Reshaping a nanobody against the protein Q9LMT1

The target, UniProt entry Q9LMT1, has this sequence: MLEKESDLTAMEKPNNKHAADSFSSEDLVSPVKKAKKSEEVSGGGEAVAAVGNREAEEDKPSFVSEEKKEFLVEADVAEDKGARHTMEDVWVVLPDASLDFPGTLRCAHFAIYDGHGGRLAAEFAKKHLHLNVLSAGLPRELLDVKVAKKAILEGFRKTDELLLQKSVSGGWQDGATAVCVWILDQKVFVANIGDAKAVLARSSTTNELGNHTEAGNPLKAIVLTREHKAIYPQERSRIQKSGGVISSNGRLQGRLEVSRAFGDRHFKKFGVSATPDIHAFELTERENFMILGCDGLWEVFGPSDAVGFVQKLLKEGLHVSTVSRRLVKEAVKERRCKDNCTAIVIVFKRV

The starting binder is a nanobody of 125 residues: QVQLVESGGGLVQAGGSLRLSCAASGSIFSRYAMGWYRQAPGKQRELVAAIYSKGSTRYGDFVKGRFTISRGNAKNTVYLQMNSLSVEDTAVYYCAAEYTVEDSETGFYYTEYYWGQGTQVTVSS

In silico complex, binder last:
Amino acid sequence: MLEKESDLTAMEKPNNKHAADSFSSEDLVSPVKKAKKSEEVSGGGEAVAAVGNREAEEDKPSFVSEEKKEFLVEADVAEDKGARHTMEDVWVVLPDASLDFPGTLRCAHFAIYDGHGGRLAAEFAKKHLHLNVLSAGLPRELLDVKVAKKAILEGFRKTDELLLQKSVSGGWQDGATAVCVWILDQKVFVANIGDAKAVLARSSTTNELGNHTEAGNPLKAIVLTREHKAIYPQERSRIQKSGGVISSNGRLQGRLEVSRAFGDRHFKKFGVSATPDIHAFELTERENFMILGCDGLWEVFGPSDAVGFVQKLLKEGLHVSTVSRRLVKEAVKERRCKDNCTAIVIVFKRV
Amino acid sequence: QVQLVESGGGLVQAGGSLRLSCAASGSIFSRYAMGWYRQAPGKQRELVAAIYSKGSTRYGDFVKGRFTISRGNAKNTVYLQMNSLSVEDTAVYYCAAEYTVEDSETGFYYTEYYWGQGTQVTVSS
Repeated sequence: MLEKESDLTAMEKPNNKHAADSFSSEDLVSPVKKAKKSEEVSGGGEAVAAVGNREAEEDKPSFVSEEKKEFLVEADVAEDKGARHTMEDVWVVLPDASLDFPGTLRCAHFAIYDGHGGRLAAEFAKKHLHLNVLSAGLPRELLDVKVAKKAILEGFRKTDELLLQKSVSGGWQDGATAVCVWILDQKVFVANIGDAKAVLARSSTTNELGNHTEAGNPLKAIVLTREHKAIYPQERSRIQKSGGVISSNGRLQGRLEVSRAFGDRHFKKFGVSATPDIHAFELTERENFMILGCDGLWEVFGPSDAVGFVQKLLKEGLHVSTVSRRLVKEAVKERRCKDNCTAIVIVFKRV
Repeated sequence: QVQLVESGGGLVQAGGSLRLSCAASGSIFSRYAMGWYRQAPGKQRELVAAIYSKGSTRYGDFVKGRFTISRGNAKNTVYLQMNSLSVEDTAVYYCAAEYTVEDSETGFYYTEYYWGQGTQVTVSS
């Protein structure tokens, strides 16, 4: 019997997407309208013209028609080796991630790559993934959720392809898991391979936690990612069909616990995949912040625990840079996390 | 619906020992973290011990060294061995667990804490 059922955050819900499929605008293929990205009508029904410019004062003719809830995105990262001699976590914090692909859509990117067997794969992913996603057609002018997801999928594929070529020529055995976020305008895309996790802190309309000691209504901790481990049914099936052996300790070929990662050259033939899970959702007034964390953070913080910790510090008025540092410091110093620990806190502010 | 049932509390002399037990039942998806909190009259609820899914443990500063948390995975059960008890340990001890729950409105999974009813521990001098 597998001991790790509690880590399965996912009950196997292969098609329990009834609510997810139609719930928010991520799977709705918001084919066209700005209805999803705005609950306000710009100046009372300005024309439906494309957003023209920044000069609201000069008043683009009435063709600027959409009201948008403005979000300020503030984020920062903290990291610590923990008890390890090396740091194999790598991170990206790009509140403006346009690079050489300008456009009218806001583009922000955040990622944690948790390296194993060295940091070469994680560093490669940091250098190449976002650029490959942009080059694959990540939308920069007109948001199209299907096109965005396709670009992310292709970016992961291309990054792993190039990494594997480099690994052969360079003799690299390294691998890396990933948890990635792209924010395009007011739509958030979350992609992951492996066991790093993204958690969203979201306001609730119902109070389910009667014993909470916090003042006010606690935030729900929504787990946006599914872990990919060799022992989980979908992942196990792919591995076994590829000839991989999952040992009694739950590791592929006795070595690799994760079933999806960049790199890990010698395990790719046994079904280790760089194909991400991708989810998207619309930012509304309910989404307060996100926490991205490597496995080390989540070894000593449950999702609700981490959300509560961060919420308390934000209510005290602390800047996100201090919040991220205190979260990692708590994990390492007070909770004695032994592994590398990296966290990104992403705060959504209304203006 | 998750239920947590504590047992093992009671009256003990200072210097003595108690072993608390908490059993989880009901429809749950995972045992993300389980542990014990305590609350003395007029005081805030405080962490005593927690055990996480990979076996990492955490203790409140006041109980370090005297208490040991462990998990009986076959029974969805958590134990707290409390040794060298003092009068300051008198409190109601609550089992708590953090589980993943499917949100029927969204289809996403969220986590929340579930709490037991509490078991009284009284340490006499």

The site includes a target strand from Lys220 to Val223, followed by loop residues Leu224 and Arg226, and a largely helical stretch from Glu299 to Asp305. The strand offers backbone hydrogen bonds and hydrophobic side chains, while Lys220, Arg202, Arg226 and Arg286 supply positive charge.

Numbering runs sequentially along each chain and follows no antibody scheme. Each mutant is built on the best design so far, called the reference, and compared with it. All structures and outcomes here are computed predictions, untested by experiment.

Q: Would changing tyrosine 99 to valine, in the binder's CDR3 loop, disrupt binding?

A: No, it is predicted to enhance binding. Neither side chain keeps a lasting contact with the target, but the nanobody docks differently. A smaller, branched residue may alter how CDR3 is held, though the contacts do not explain the gain. This mutant becomes the reference.

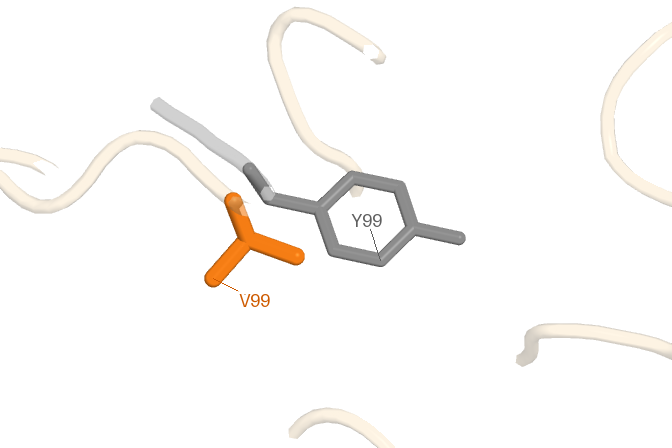
Tyrosine 99 to valine, old side chain gray and new orange; target residues, blue in close-ups, are too distant to appear here. Throughout, dashed lines are the polar contacts of just the one model drawn; the description keeps to bonds found in a majority of the models.

Q: What is the net effect of changing arginine 31 to serine in CDR1, with threonine 106 to leucine and tyrosine 109 to glutamate in CDR3?

A: A net loss in predicted binding. In a new pose, Ser31 gives up a faint contact with target Glu12, and Leu106 lies against target Asp7 and Ala10, whereas threonine grazed Arg202. Glu109 keeps the backbone hydrogen bond to target Val223. Losing the aromatic ring may matter, but no replacement can be singled out. The reference stands.

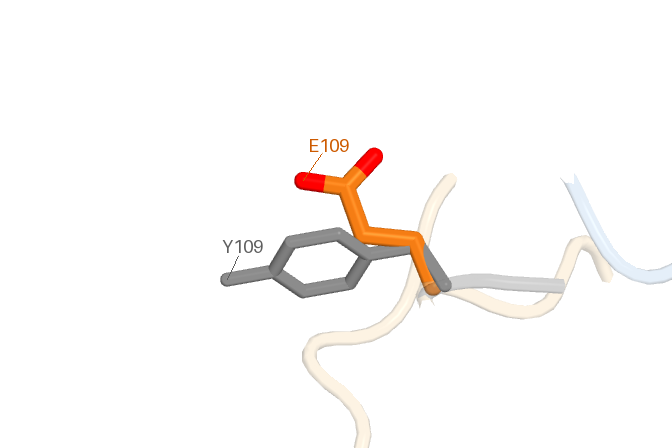
Tyrosine 109 to glutamate, with the old binder overlaid on the new pose and no target residue near enough to draw.

Q: With serine 27 to phenylalanine and isoleucine 28 to threonine in CDR1, plus phenylalanine 108 to tryptophan in CDR3, is binding tightened or loosened?

A: Greatly loosened, by the look of the model. The binder reorients, with Phe27 and Thr28 hydrogen bonding to target Asp27. Trp108 still covers target Ile222 and Leu224, trading His279 for Ala35 and Phe281. These contacts do not explain the loss, and the mutant is dropped.

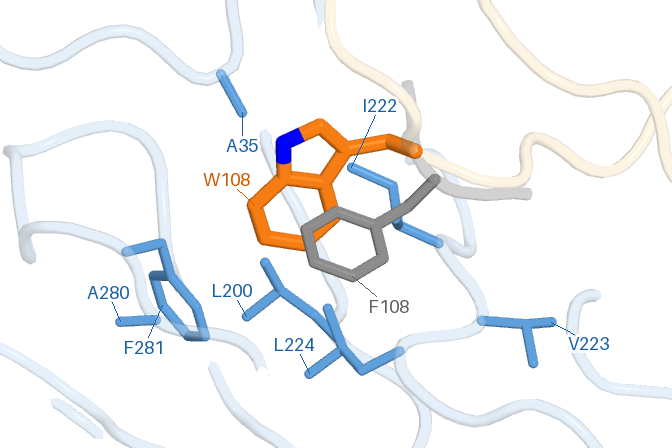
Phenylalanine 108 to tryptophan, among target residues including Ala35, Ile222, Leu224 and Phe281.

Q: Would arginine 31 to serine, valine 99 to threonine and threonine 106 to isoleucine disrupt binding?

A: Yes, modelled binding suffers. Ser31 and Thr99 stay clear of the target, while Ile106 meets target Pro31 and Ile222. As the pose slips, binder Arg58 gains a salt bridge to target Glu330, but Tyr109 loses its backbone bond to Val223 and Tyr110 leaves Ile222. A poorer hold on the target strand plausibly outweighs the gains. The reference is unchanged.

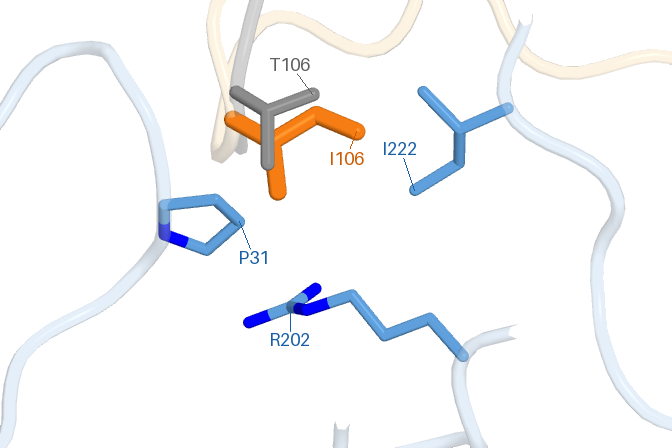
Threonine 106 to isoleucine, with target Pro31, Arg202 and Ile222.

Q: What is the net effect of isoleucine 28 to threonine, arginine 31 to serine and, in CDR3, threonine 100 to glutamate?

A: A large net loss in predicted binding. Of the original residues, only Arg31 even brushes the target, at Glu12. The mutant cannot be placed reliably, so there are no trustworthy new contacts to interpret, and it is set aside.

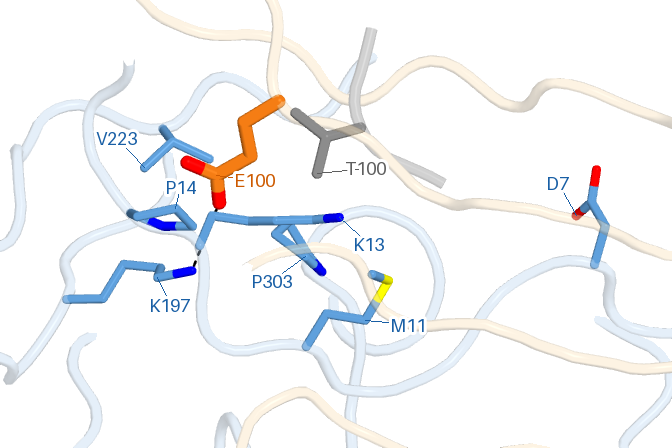
Threonine 100 to glutamate, with target residues including Pro14, Lys197, Val223 and Pro303.

Q: With just arginine 31 to serine and threonine 100 to glutamate, is binding tightened or loosened?

A: Greatly tightened, according to the prediction. The pose changes, Ser31 sits free of the target, and Glu100 grazes target Val223 where threonine had no lasting contact. Removing a positive charge and adding a negative one may suit the basic residues around the strand, though the replacements share the credit. Both enter the reference. The previous mutant differs only by Thr28, which implicates that replacement in its loss.

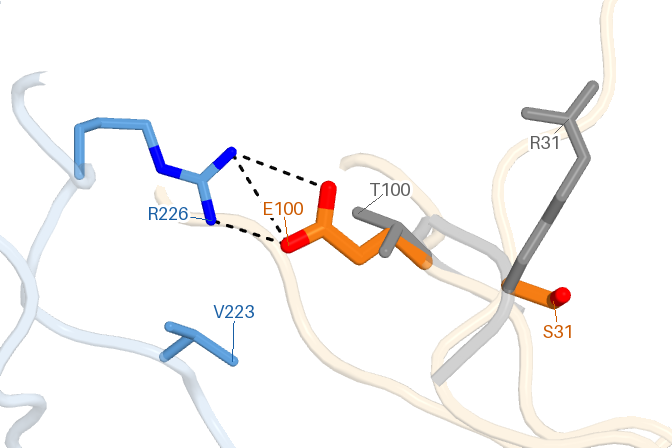
Threonine 100 to glutamate and arginine 31 to serine, with the old binder overlaid on the new pose and target Val223 and Arg226 drawn.

Q: Would tyrosine 109 to threonine disrupt binding?

A: Yes, binding is expected to weaken. Thr109 retains the backbone bond to target Val223 and adds contact with Pro14. However, the binder shifts, so its Tyr52 leaves target Glu299 and its Glu98 loses a hydrogen bond to target Ser304. A large ring at 109 may help seat the whole interface. Tyrosine stays.

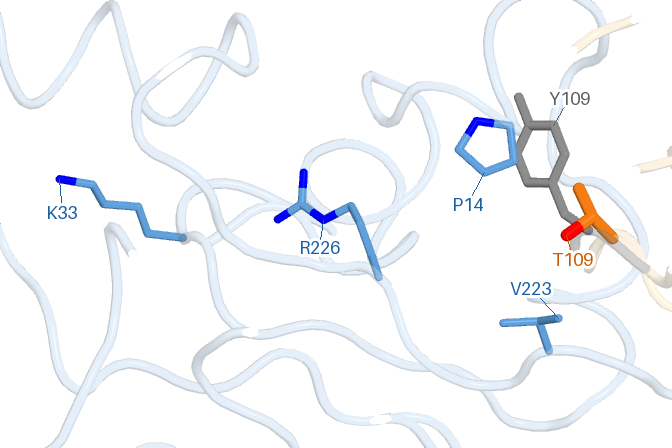
Tyrosine 109 to threonine, with target Pro14, Lys33, Val223 and Arg226.

Q: What is the net effect of phenylalanine 29 to glutamate in CDR1, glycine 60 to alanine in the framework and tyrosine 109 to tryptophan?

A: Essentially no net effect is predicted. Positions 29 and 60 lack persistent target contacts before and after. Trp109 keeps the bond to target Val223 and leans on Arg226. Tryptophan often pairs well with arginine, but this combination shows no clear benefit and is not adopted.

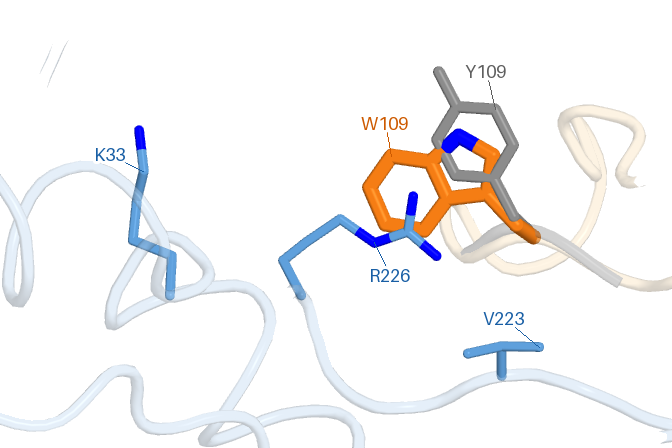
Tyrosine 109 to tryptophan, with target Lys33, Val223 and Arg226.

Q: With serine 27 to phenylalanine and isoleucine 28 to threonine, is binding tightened or loosened?

A: Sharply loosened, in the model. Neither position holds on to the target in either design, yet the pose changes. Isoleucine may support CDR1 through internal packing that the smaller, polar threonine cannot supply, although Phe27 could also contribute. Neither replacement is kept.

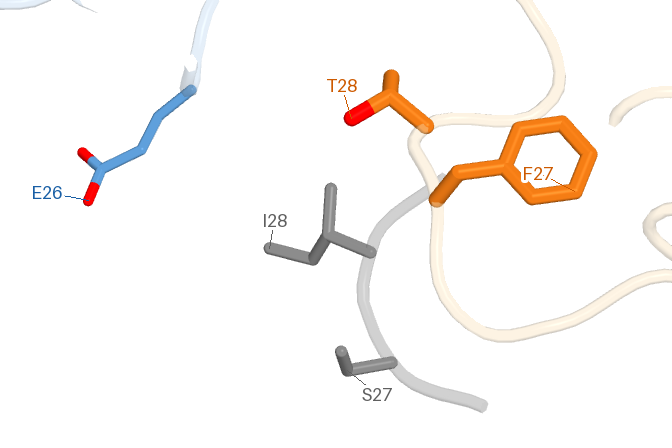
Isoleucine 28 to threonine and serine 27 to phenylalanine, with the old binder overlaid on the new pose and target Glu26 drawn.

Q: Would isoleucine 28 to threonine with glycine 35 to serine, both in CDR1, disrupt binding?

A: Yes, severe disruption is predicted. Neither original residue has a lasting target contact, and the mutant finds no dependable pose. The role of Ser35 is unresolved, but every mutant carrying Thr28 has fared far worse than its reference. This one is discarded too.

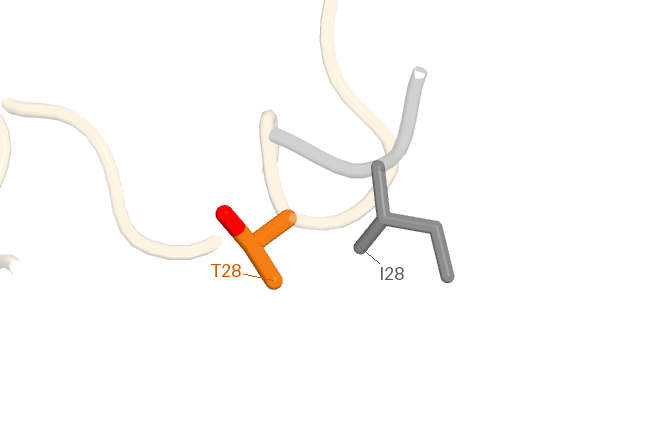
Isoleucine 28 to threonine, with the old binder overlaid on the new pose and no target residue within drawing range.

Q: What is the net effect of combining phenylalanine 29 to glutamate, glycine 60 to alanine and tyrosine 109 to tryptophan with phenylalanine 62 to serine in the framework and serine 104 to glutamate in CDR3?

A: A slight net gain in computed binding. Trp109 adds packing against target Asn16 and Arg226 to its Val223 bond, and a shift brings binder Lys54 against target Glu299. The other replacements make no stable contact. Ser62 and Glu104 distinguish this mutant from the earlier neutral combination, so they may help indirectly, perhaps through charge or pose. All five enter the reference.

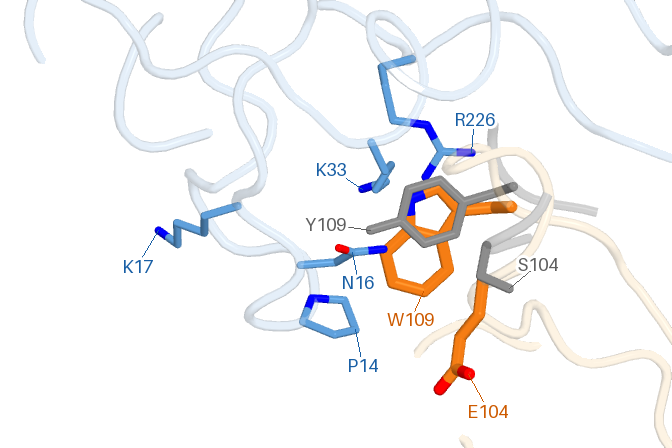
Tyrosine 109 to tryptophan and serine 104 to glutamate, with target Pro14, Asn16, Lys17, Lys33 and Arg226.

Q: With glutamate 98 to threonine in CDR3, is binding tightened or loosened?

A: Much loosened, by the look of the prediction. Glu98 rests against target Gly302 and hydrogen bonds to both the backbone and side chain of Ser304. Thr98 instead meets target Asp7 and Leu8, while binder Tyr32 loses target Pro303 and Tyr52 loses its bond to Val300. Threonine is probably too short, and lacks the charge, to anchor this helical patch. The reference keeps Glu98.

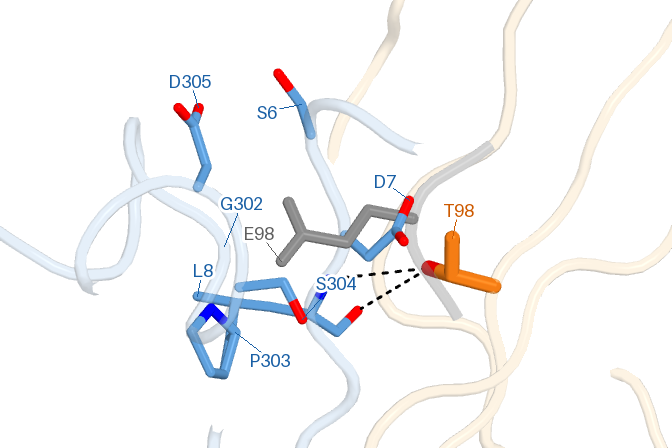
Glutamate 98 to threonine, with target residues including Asp7, Leu8, Gly302 and Ser304.

Q: Would threonine 106 to glutamine and phenylalanine 108 to tryptophan disrupt binding?

A: No, predicted binding looks undisturbed. Gln106 still only skims target Arg202. Trp108 keeps target Ile222 and Leu224 and exchanges His279 for Leu200 and Phe281. Meanwhile, salt bridges vanish from binder Asp103 to target Lys220, and from binder Glu105 to target Arg202 and Arg286. Added packing may offset the lost charge pairing. The reference remains.

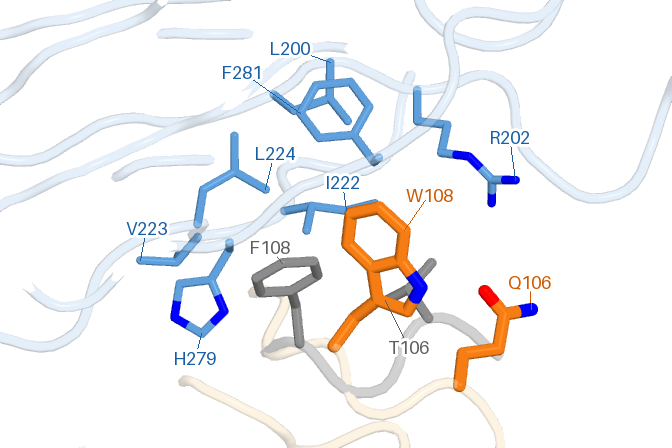
Phenylalanine 108 to tryptophan and threonine 106 to glutamine, with target residues including Leu200, Arg202, Ile222, Leu224 and Phe281.

Q: What is the net effect of valine 101 to threonine in CDR3?

A: No appreciable effect on modelled binding. Neither of these similarly shaped residues engages the target steadily, although a shift lets binder Trp109 pack against target Val223. The replacement is not carried forward.

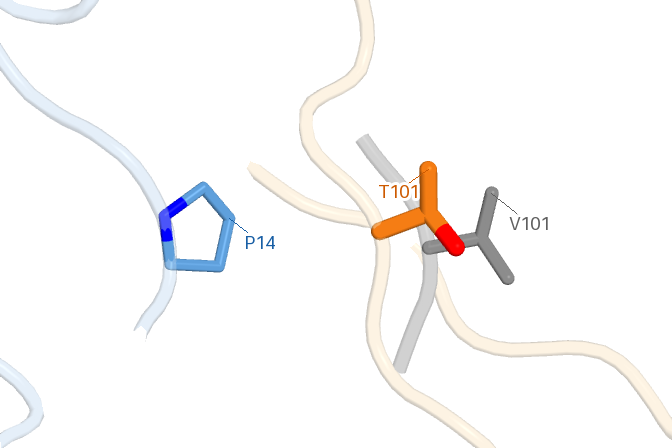
Valine 101 to threonine, with target Pro14.

The best design overall carries Glu29, Ser31, Ala60, Ser62, Val99, Glu100, Glu104 and Trp109. It is predicted to bind far better than the start, with a confidently modelled interface. Its sequence is: QVQLVESGGGLVQAGGSLRLSCAASGSIESSYAMGWYRQAPGKQRELVAAIYSKGSTRYADSVKGRFTISRGNAKNTVYLQMNSLSVEDTAVYYCAAEVEVEDEETGFWYTEYYWGQGTQVTVSS

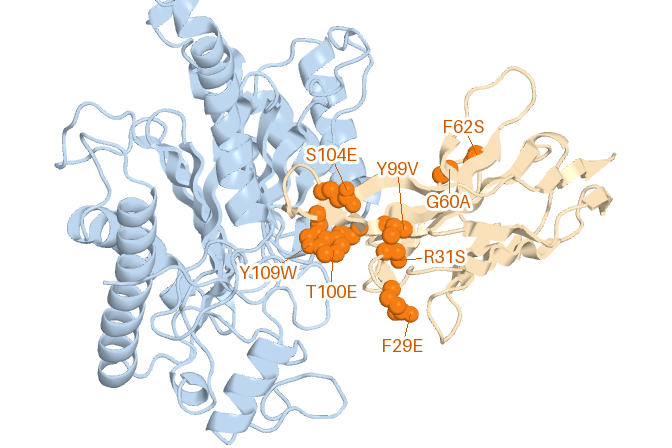
The final complex, with the target pale blue, the binder pale orange and side chains that differ from the start as orange spheres.

The predictions favor a binder that holds both the strand and the helical patch. Along the strand, binder residues 109 and 111 pair through their backbones with target Val223 and Ala221. Aromatic side chains suit this stretch: Phe108 covers target Ile222 and Leu224, Trp109 meets Arg226, and Tyr110 lies on Lys220 and Ile222. At the helical patch, binder Glu98 and Thr111 provide a carboxylate and a hydroxyl for target Ser304, while the rings of binder Tyr32 and Tyr52 cover Glu299 through Pro303.

The models also favor an acidic CDR3, with Glu100 pairing with target Arg226, Asp103 with Lys220, and Glu105 with Arg202 and Arg286. Away from direct contact, they prefer valine to tyrosine at binder position 99, and they favor keeping Ile28. They argue against threonine at 28, 98 or 109, and against new contacts that come at the cost of the hydrogen bonds to target Val223 and Ser304.